A binder for this site has to cover a patch of β-sheet where aromatic and aliphatic side chains lie next to a lysine, an aspartate and glycine-rich loops. The chemical problem is to shield the greasy surface from water without leaving the polar groups around it short of partners. The target is a cold-shock protein from an unclassified Candidatus Rokubacteria organism, and the binder is a 125-residue nanobody. All structures and outcomes here are computed predictions, and none comes from an assay.

Target sequence: MDGQIKFYDESTAWGIILGDDGGLYVVRGTLRSGPPLQVGDRVVFEPRAAPGGPRAAGVQRVASAEVPPKTKE

Starting design: DVQLVESGGGSVQAGGSLRLSCAASGKTSSISVMGWFRQAPGKEREGVAAGTRIYGILYYADSVKGRFTVSLDNAENTVYLQMNSLKPEDTALYYCAAARNQFIKLSDPKNYDYWGQGTQVTVSS

Predicted complex (target, then binder):
């Protein structure tokens, strides 16, 4: 699933993704390489059910420009 | 418990603008999300826009992105919907909704705990 980082606290390695489905997903941890996750980053992730609410697993930054996504289906 | 009161609905010509307001009263400290849904005759109720209070996360349906702006006034327990470039297909009964749980699917009406009575928006060509 694709989404966008809406909140990320580097000191706790905790954040929130707004999925393209309209869902909010908790992300934990840091990327293995590259800059830390930032608000506005486009990401791909696997949704997982967890205690305390939905989580994002396997989060990876999508290499894209800062162009607002506009759906054309 | 919590009461939601919408205002600002009405009739406009295509290309016009309207601003909806929804004030929450009662146990408003329990509200984490406020948002807008709409229902046209013969269609399912659909999510339009929503915002979270703590993290300020904003959601928009694809059909309204770039035309509608949702905003929250946490001090007044009020959510607004600025609707610009209105189209006849925006004609619907617009509902204010609120949820206690912030980690929900913002577009899904089943996740919202409190509902207003709705305000009619009519866009004529």
């Amino acid at each position: 699933m694709d989404g966008q980082i809406k909140f990320y606290d580097e000191s706790t390695a905790w954040g929130i993704i707004l999925g393209d489905d309209g869902g909010l997903y908790v992300v934990r941890g840091t990327l293995r390489s590259g800059p830390p996750l930032q608000v506005g980053d486009r990401v791909v992730f696997e949704p997982r059910a967890a205690p305390g609410g939905p989580r994002a697993a396997g989060v990876q930054r999508v290499a894209s420009a800062e162009v607002p996504p506009k759906t054309k289906e | 418990d919590v009461q939601l009161v919408e205002s600002g609905g009405g009739s406009v010509q295509a290309g016009g603008s309207l601003r909806l307001s929804c004030a929450a009263s009662g146990k408003t400290s329990s509200i984490s999300v406020m948002g807008w849904f709409r229902q046209a005759p013969g269609k399912e109720r659909e999510g339009v826009a929503a915002g979270t209070r703590i993290y300020g996360i904003l959601y928009y349906a694809d059909s309204v992105k770039g035309r509608f702006t949702v905003s929250l006034d946490n001090a007044e327990n009020t959510v607004y919907l600025q609707m610009n470039s209105l189209k006849p297909e925006d004609t619907a009964l617009y509902y204010c909704a609120a949820a206690r749980n912030q980690f929900i699917k913002l577009s899904d009406p089943k996740n919202y705990d409190y509902w207003g009575q709705g305000t009619q928006v009519t866009v004529s060509s």

Residues are numbered sequentially along each chain, not by an antibody scheme. In the starting model, the binder's CDR2 sets Y55 against target F7, W14 and I16, I57 against target K6, I16 and L24, and Y59 against target G22. In CDR3, F103 covers target W14, I16 and V26, while K105 lies along the target's D21 to G23 turn. Binder L106 rests on target L24 and shares a backbone hydrogen bond with G22, and binder S107 hydrogen-bonds to the backbone of target D21. Every swap is made in the binder, on the best design so far.

Relative to the starting design, the CDR3 swap L106S is predicted to strongly disfavor complex formation. The leucine covers target L24 beside its backbone bond to G22, whereas the serine variant cannot be placed reliably on the target. Serine has the same backbone groups, so the likely cost is the loss of nonpolar surface. The starting design stays.

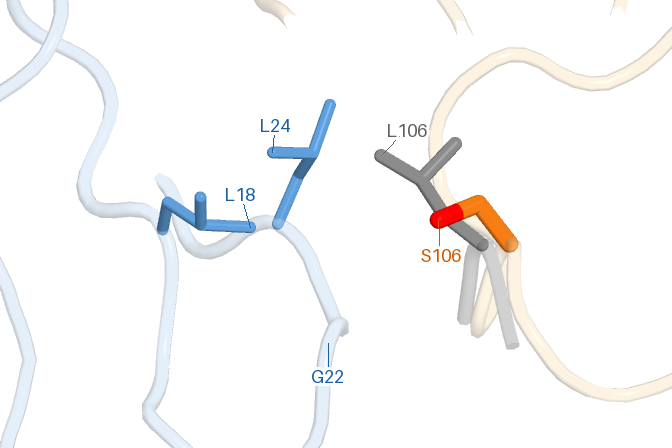
L106S near target L18, G22 and L24, with the old side chain in gray, the new one in orange and target residues in blue. Throughout, dashed lines are the polar contacts of just the one model drawn; some don't hold up in repeat predictions, and the text doesn't count them.

The combined Y55N, I57R, Y59F and L106M change is predicted to hurt binding badly. No trustworthy complex emerges to replace the old contacts, which span target K6, F7, W14, I16, G22 and L24. Asparagine offers much less surface than tyrosine, and arginine may bring a positive charge close to target K6. Either could matter, but the four swaps cannot be separated, and none is kept.

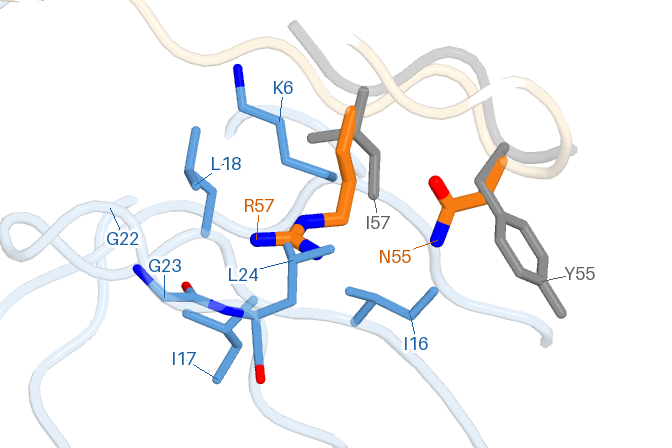
I57R and Y55N laid onto the earlier design's pose, near target K6, I16, L18 and L24.

The binder is changed by Y55W and L106I, and what follows is a plain impairment of predicted binding. Both swaps preserve the general chemistry, yet the variant's position on the target is uncertain. The larger ring may fit poorly against target F7, W14 and I16, or the branched isoleucine may sit differently over L24. The pair is dropped.

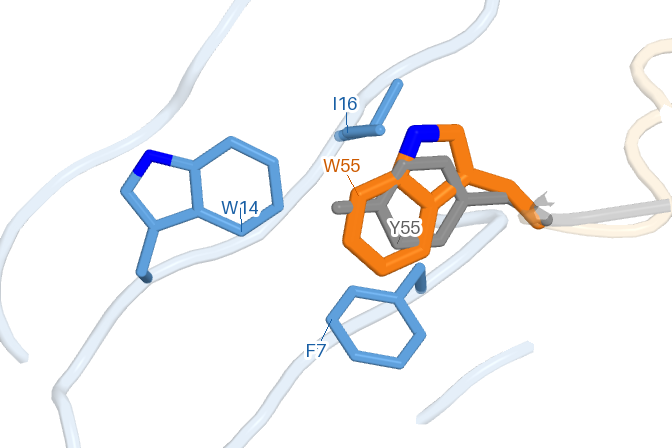
Y55W beside target F7, W14 and I16.

The variant with T52D, Y55K, F103W and S107N is judged a far weaker binder than the starting design in the prediction. Originally, binder T52 grazes target L24, Y55 and F103 share W14 and I16, and S107 bonds to the D21 backbone. The new contacts cannot be determined. Placing charges at 52 and 55, next to nonpolar surface, is a plausible cause, though no swap is isolated and all are discarded.

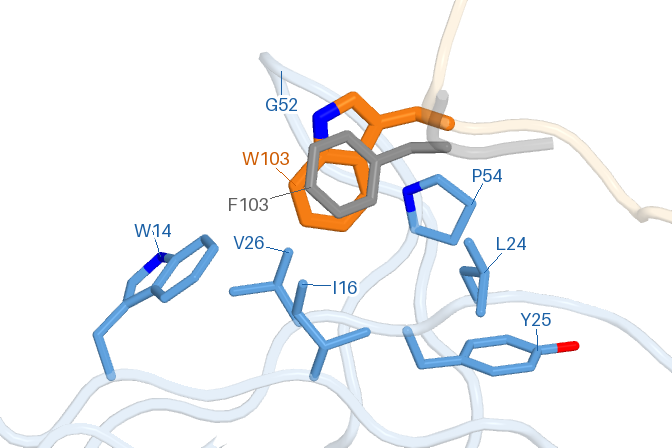
F103W laid onto the earlier design's pose, near target W14, I16, V26 and P54.

On its own, Y55G seems to weigh heavily against complex formation in the model. Glycine removes the ring that covers target F7, W14 and I16, and no dependable binding arrangement remains. This suggests that the tyrosine is an anchor, although glycine may also loosen CDR2. Y55 is retained.

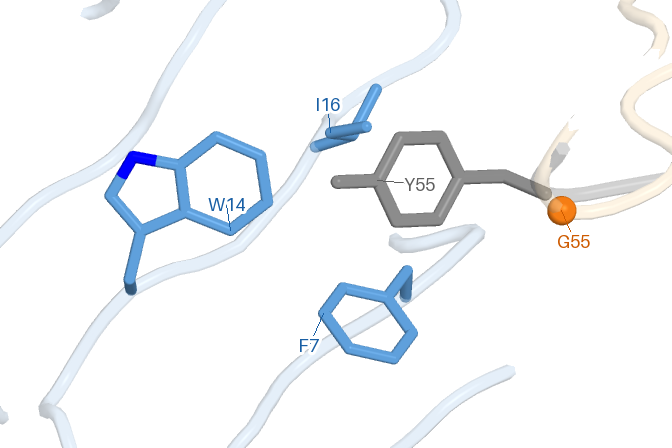
Y55G next to target F7, W14 and I16.

The S107I change in CDR3 helps predicted binding. The serine's hydrogen bond to the target D21 backbone disappears, and isoleucine only brushes that residue. The contacts do not explain the gain, but the serine's bond is evidently dispensable in this model. The I107 variant becomes the best design so far.

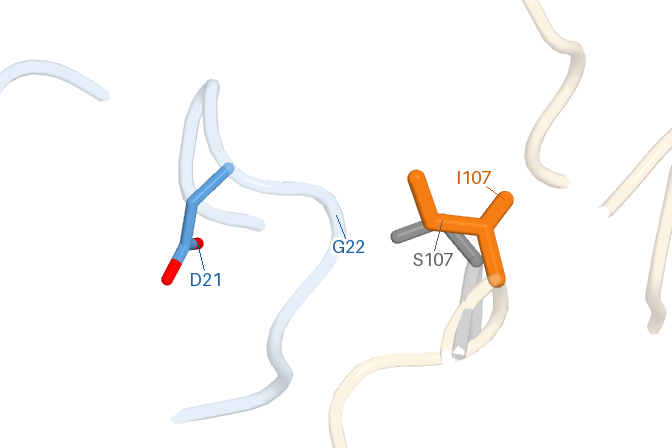
S107I beside target D21 and G22.

With Q102L, also in CDR3, what follows is an enhancement of computed binding. Glutamine only skims target L24, while leucine settles against it, and the neighboring binder F103 gains contact with target P54. Exchanging an amide for a hydrocarbon probably lets the loop bury L24 more effectively. L102 is carried forward.

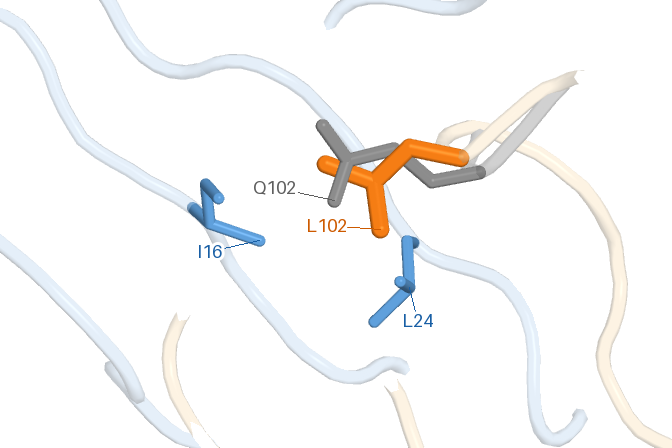
Q102L near target I16 and L24.

Compared with the best design so far, the I107N variant is predicted to bind better. Isoleucine lightly touches target D21, and asparagine lightly touches both D21 and G22, while binder Y59 loses a contact it has with target L18. These shifts say little about the cause, although an amide may suit the exposed backbone of an acidic turn. N107 is kept.

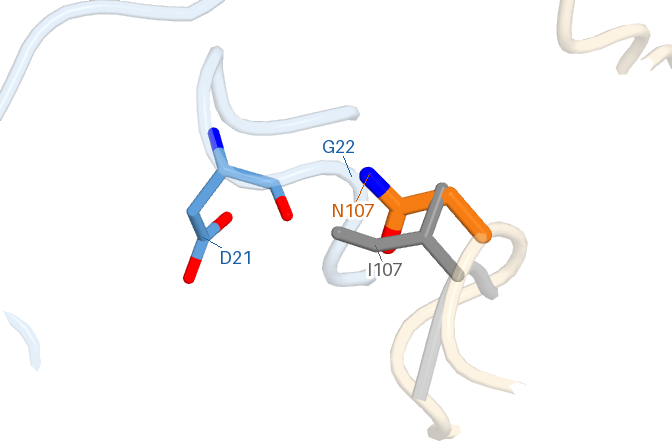
I107N beside target D21 and G22.

Together, F103L and K105Y seem to favor complex formation in the prediction. At 103, the phenylalanine reaches target W14, I16, L24 and V26, but leucine keeps only I16 and V26, and binder L102 also slips off L24. At 105, lysine has a salt bridge with target D21 and touches G23. Tyrosine gives up that salt bridge, lies across D21, G23, Y25 and P54, and hydrogen-bonds to Y25. Its wider coverage may outweigh the losses, since exposed salt bridges often contribute little, but neither swap is tested alone. Both go forward.

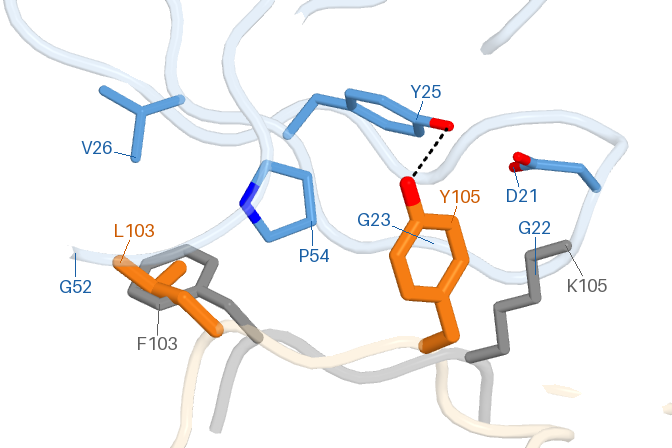
F103L and K105Y among target D21, G23, Y25, V26 and P54.

The I57Y and Y105N change is expected to hurt binding severely. It puts a long ring where isoleucine fits among target K6, I16 and L24, and a short amide where tyrosine spans the surface from D21 to P54. The variant has no well-defined place on the target. Crowding at one position and lost coverage at the other are both possible, and neither swap is adopted.

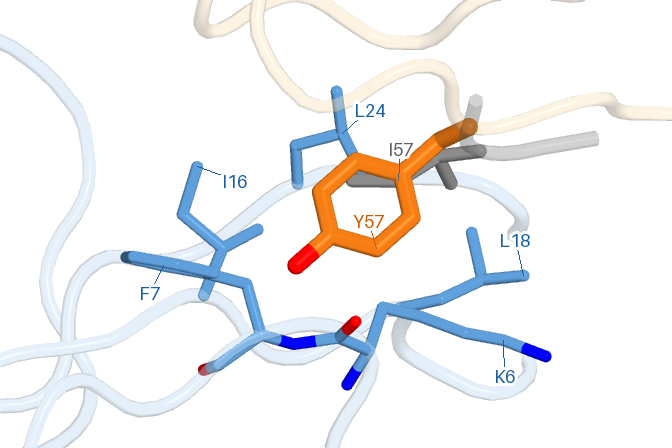
I57Y near target K6, F7, I16, L18 and L24.

The binder is changed by N101R in CDR3, with essentially no net effect on predicted binding. Asparagine makes no lasting contact, and arginine just reaches target P51, G52 and G53, while binder Y105 loses its hydrogen bond to target Y25. A glancing contact with this loop apparently adds little, or is offset by the lost bond. The best design so far keeps N101.

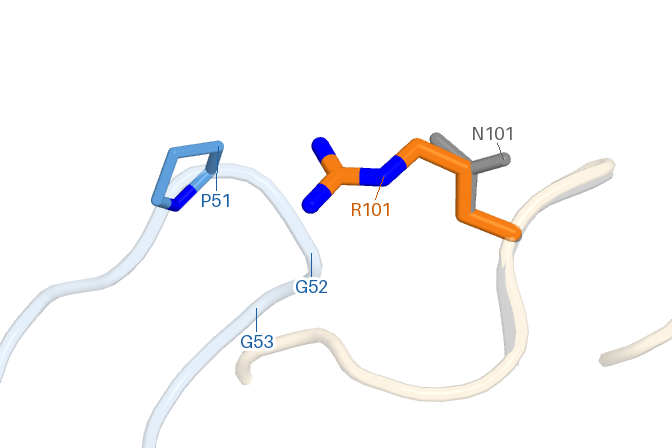
N101R near target P51, G52 and G53.

The Y55T variant is judged far worse in modelled binding than the best design so far. Threonine still meets target F7 but no longer reaches W14 or I16, and binder L103 also loses I16. Along with the glycine result, this suggests that position 55 needs a side chain broad enough to span the patch, and that it may support the neighboring CDR3 contact. Tyrosine stays.

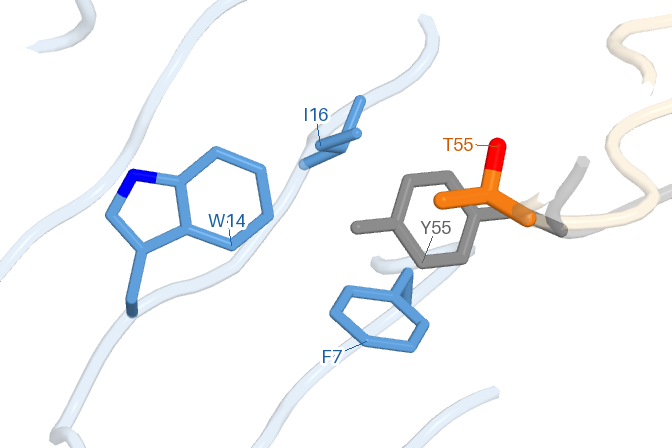
Y55T beside target F7, W14 and I16.

Relative to the best design so far, Y55N, I57L, I104V and N107R together are predicted to strongly disfavor the complex. In the parent, binder I104 shares a backbone hydrogen bond with target L24, and N107 now shows a bond to the D21 backbone. The variant's model is too uncertain to show whether these or the CDR2 contacts survive. Losing Y55 could be enough to explain the result, so it says little about the other swaps. All are set aside.

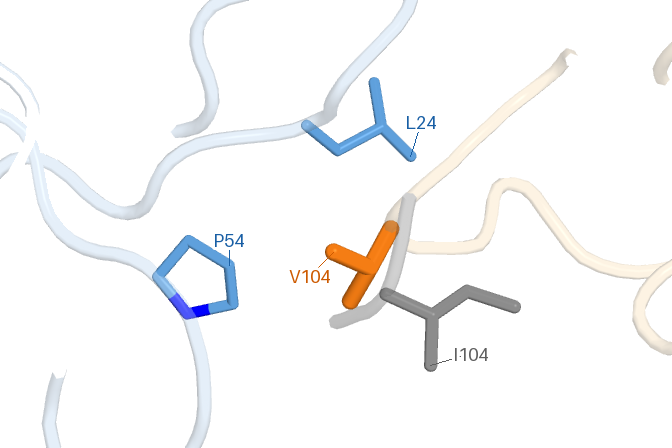
I104V near target L24 and P54.

The L58G change in CDR2 is predicted to hurt binding greatly. Leucine has only a marginal contact with target L18, yet the glycine variant finds no reliable position on the target. That contact hardly explains so large an effect. L58 may instead steady the segment that presents binder I57 and Y59, and it remains in place.

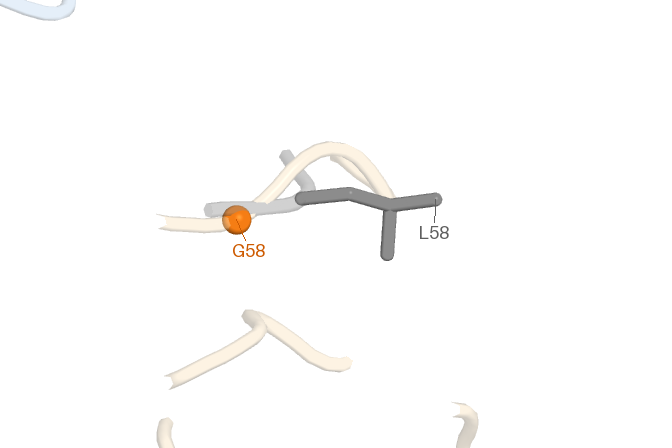
L58G, with no target residue close enough to be drawn.

Changing the binder by T52S and Y105K brings a large impairment of computed binding. Serine loses the threonine's faint contact with target L24. Lysine still lies against target D21 and G23 but gives up Y25 and P54, including the hydrogen bond to Y25, and binder L103 loses I16. The result fits a useful role for the ring at 105, though T52S may share the cost. The pair is not kept.

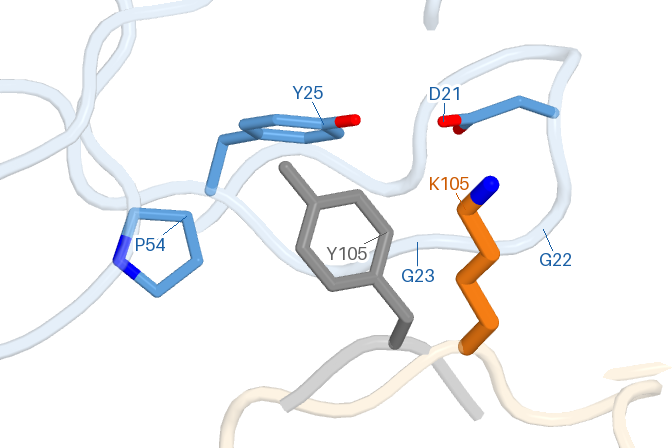
Y105K among target D21, G22, G23, Y25 and P54.

Against the best design so far, the L106F variant is predicted to bind far less well. Phenylalanine preserves the backbone bond to target G22 and the contact with L24, and it adds L18, but binder L103 comes away from target I16. The ring may shift CDR3 in this particular sequence, although the contacts account only weakly for the size of the loss. L106 is retained.

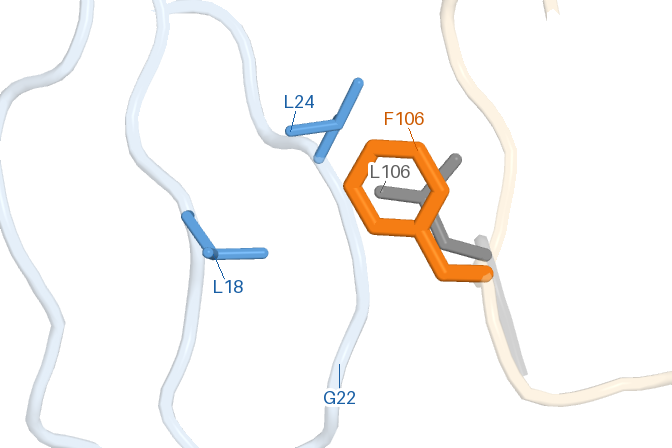
L106F beside target L18, G22 and L24.

Paired with I104V, L106F again seems to strongly disfavor complex formation in the model. These positions supply the backbone hydrogen bonds to target L24 and G22, and the variant yields no credible complex in which to check them. Since L106F alone is already costly, the effect of the valine is unknown. Neither swap goes forward.

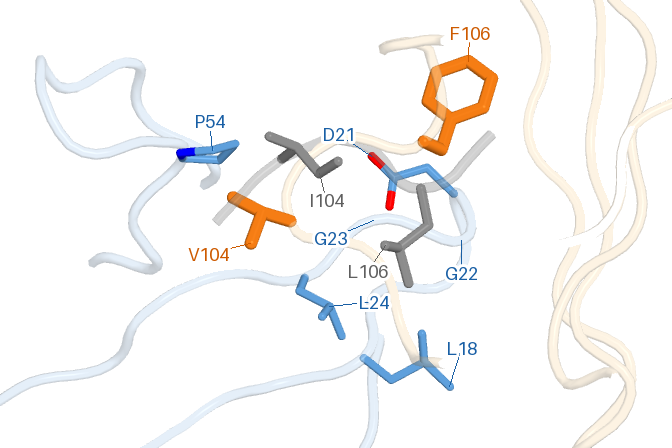
I104V and L106F near target L18, G22, L24 and P54.

The I57R and I104W change is expected to hurt binding sharply. The parent has I57 among target K6, I16 and L24 and the I104 backbone bonded to L24, while the variant's placement is unresolved. Arginine could be repelled by K6, and tryptophan could disturb the backbone pairing, but the two effects cannot be told apart. Both isoleucines stay.

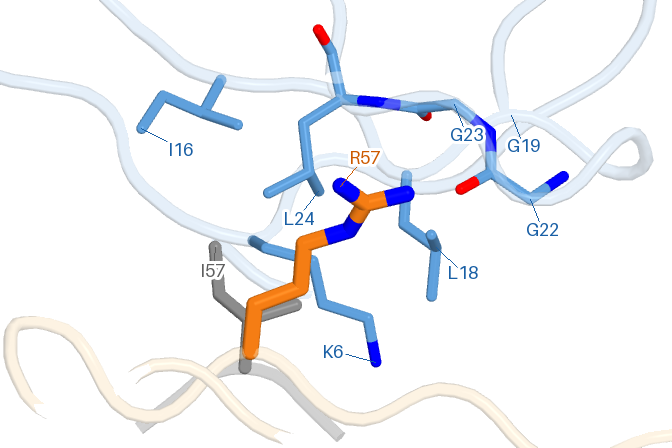
I57R laid onto the earlier design's pose, near target K6, I16, L18 and L24.

The binder is changed by G56N, N101R, L103F and L106Y, and what follows is an enhancement of predicted binding. Positions 56 and 101 make no consistent target contact before or after. Phenylalanine at 103 adds target W14 and L24 to the leucine's I16 and V26, and binder L102 returns to L24. Tyrosine at 106 keeps the leucine's contact with L24 and its backbone bond to G22, while binder Y105 loses both its contact and its hydrogen bond with target Y25. Fuller coverage of the nonpolar patch is a reasonable explanation, but no single swap can take the credit. A ring is evidently tolerated at 106 here, unlike in the L106F variants, perhaps because of the hydroxyl or the accompanying swaps. All four are kept.

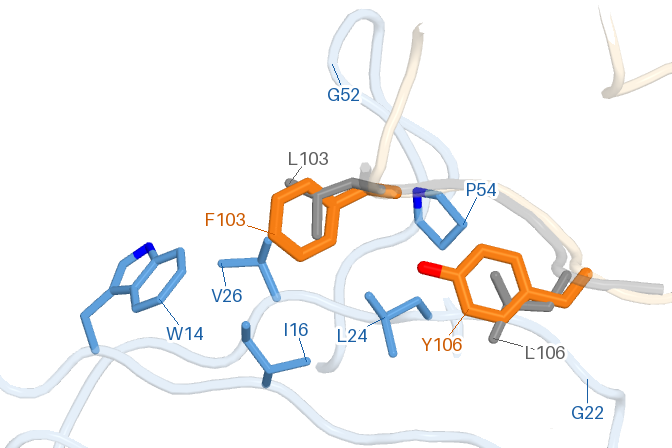
L103F and L106Y among target W14, I16, G22, L24, V26 and P54.

This variant is the best design overall, with a confidently modelled interface and far better predicted binding than the start. It carries G56N, N101R, Q102L, K105Y, L106Y and S107N, with position 103 back at its original phenylalanine.

Final design: DVQLVESGGGSVQAGGSLRLSCAASGKTSSISVMGWFRQAPGKEREGVAAGTRIYNILYYADSVKGRFTVSLDNAENTVYLQMNSLKPEDTALYYCAAARRLFIYYNDPKNYDYWGQGTQVTVSS

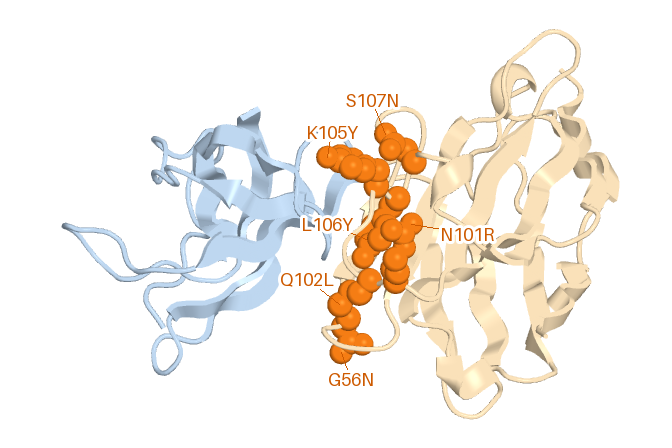
The whole final complex, with the target in pale blue, the binder in pale orange and side chains that differ from the start as orange spheres.

Against this target, the predictions favor broad nonpolar coverage of F7, W14, I16, L24 and V26, with hydrogen bonds to the backbone alongside. In the binder's CDR2, that means tyrosine at 55 and leucine at 58, despite the latter's minimal contact. Isoleucine at 57 and tyrosine at 59 complete this side of the interface, though neither is varied alone. In CDR3, the predictions favor leucine at 102 against target L24. The best design pairs it with phenylalanine at 103 over the central patch and tyrosine at 105 across target D21, G23 and P54. The backbones of binder 104 and 106 bond to target L24 and G22, with leucine, or tyrosine in the final setting, at 106 to cover L24. Asparagine is the preferred residue at 107, beside the D21 turn, while 56 and 101 make no persistent contact.

The predictions argue most clearly against a small residue at 55, glycine at 58, and serine or phenylalanine as a lone swap at 106. Charges beside the nonpolar patch also look risky, although that evidence comes only from combined swaps. An added contact is not enough by itself, and is best judged by whether the rest of the binder stays seated on target W14, I16 and L24.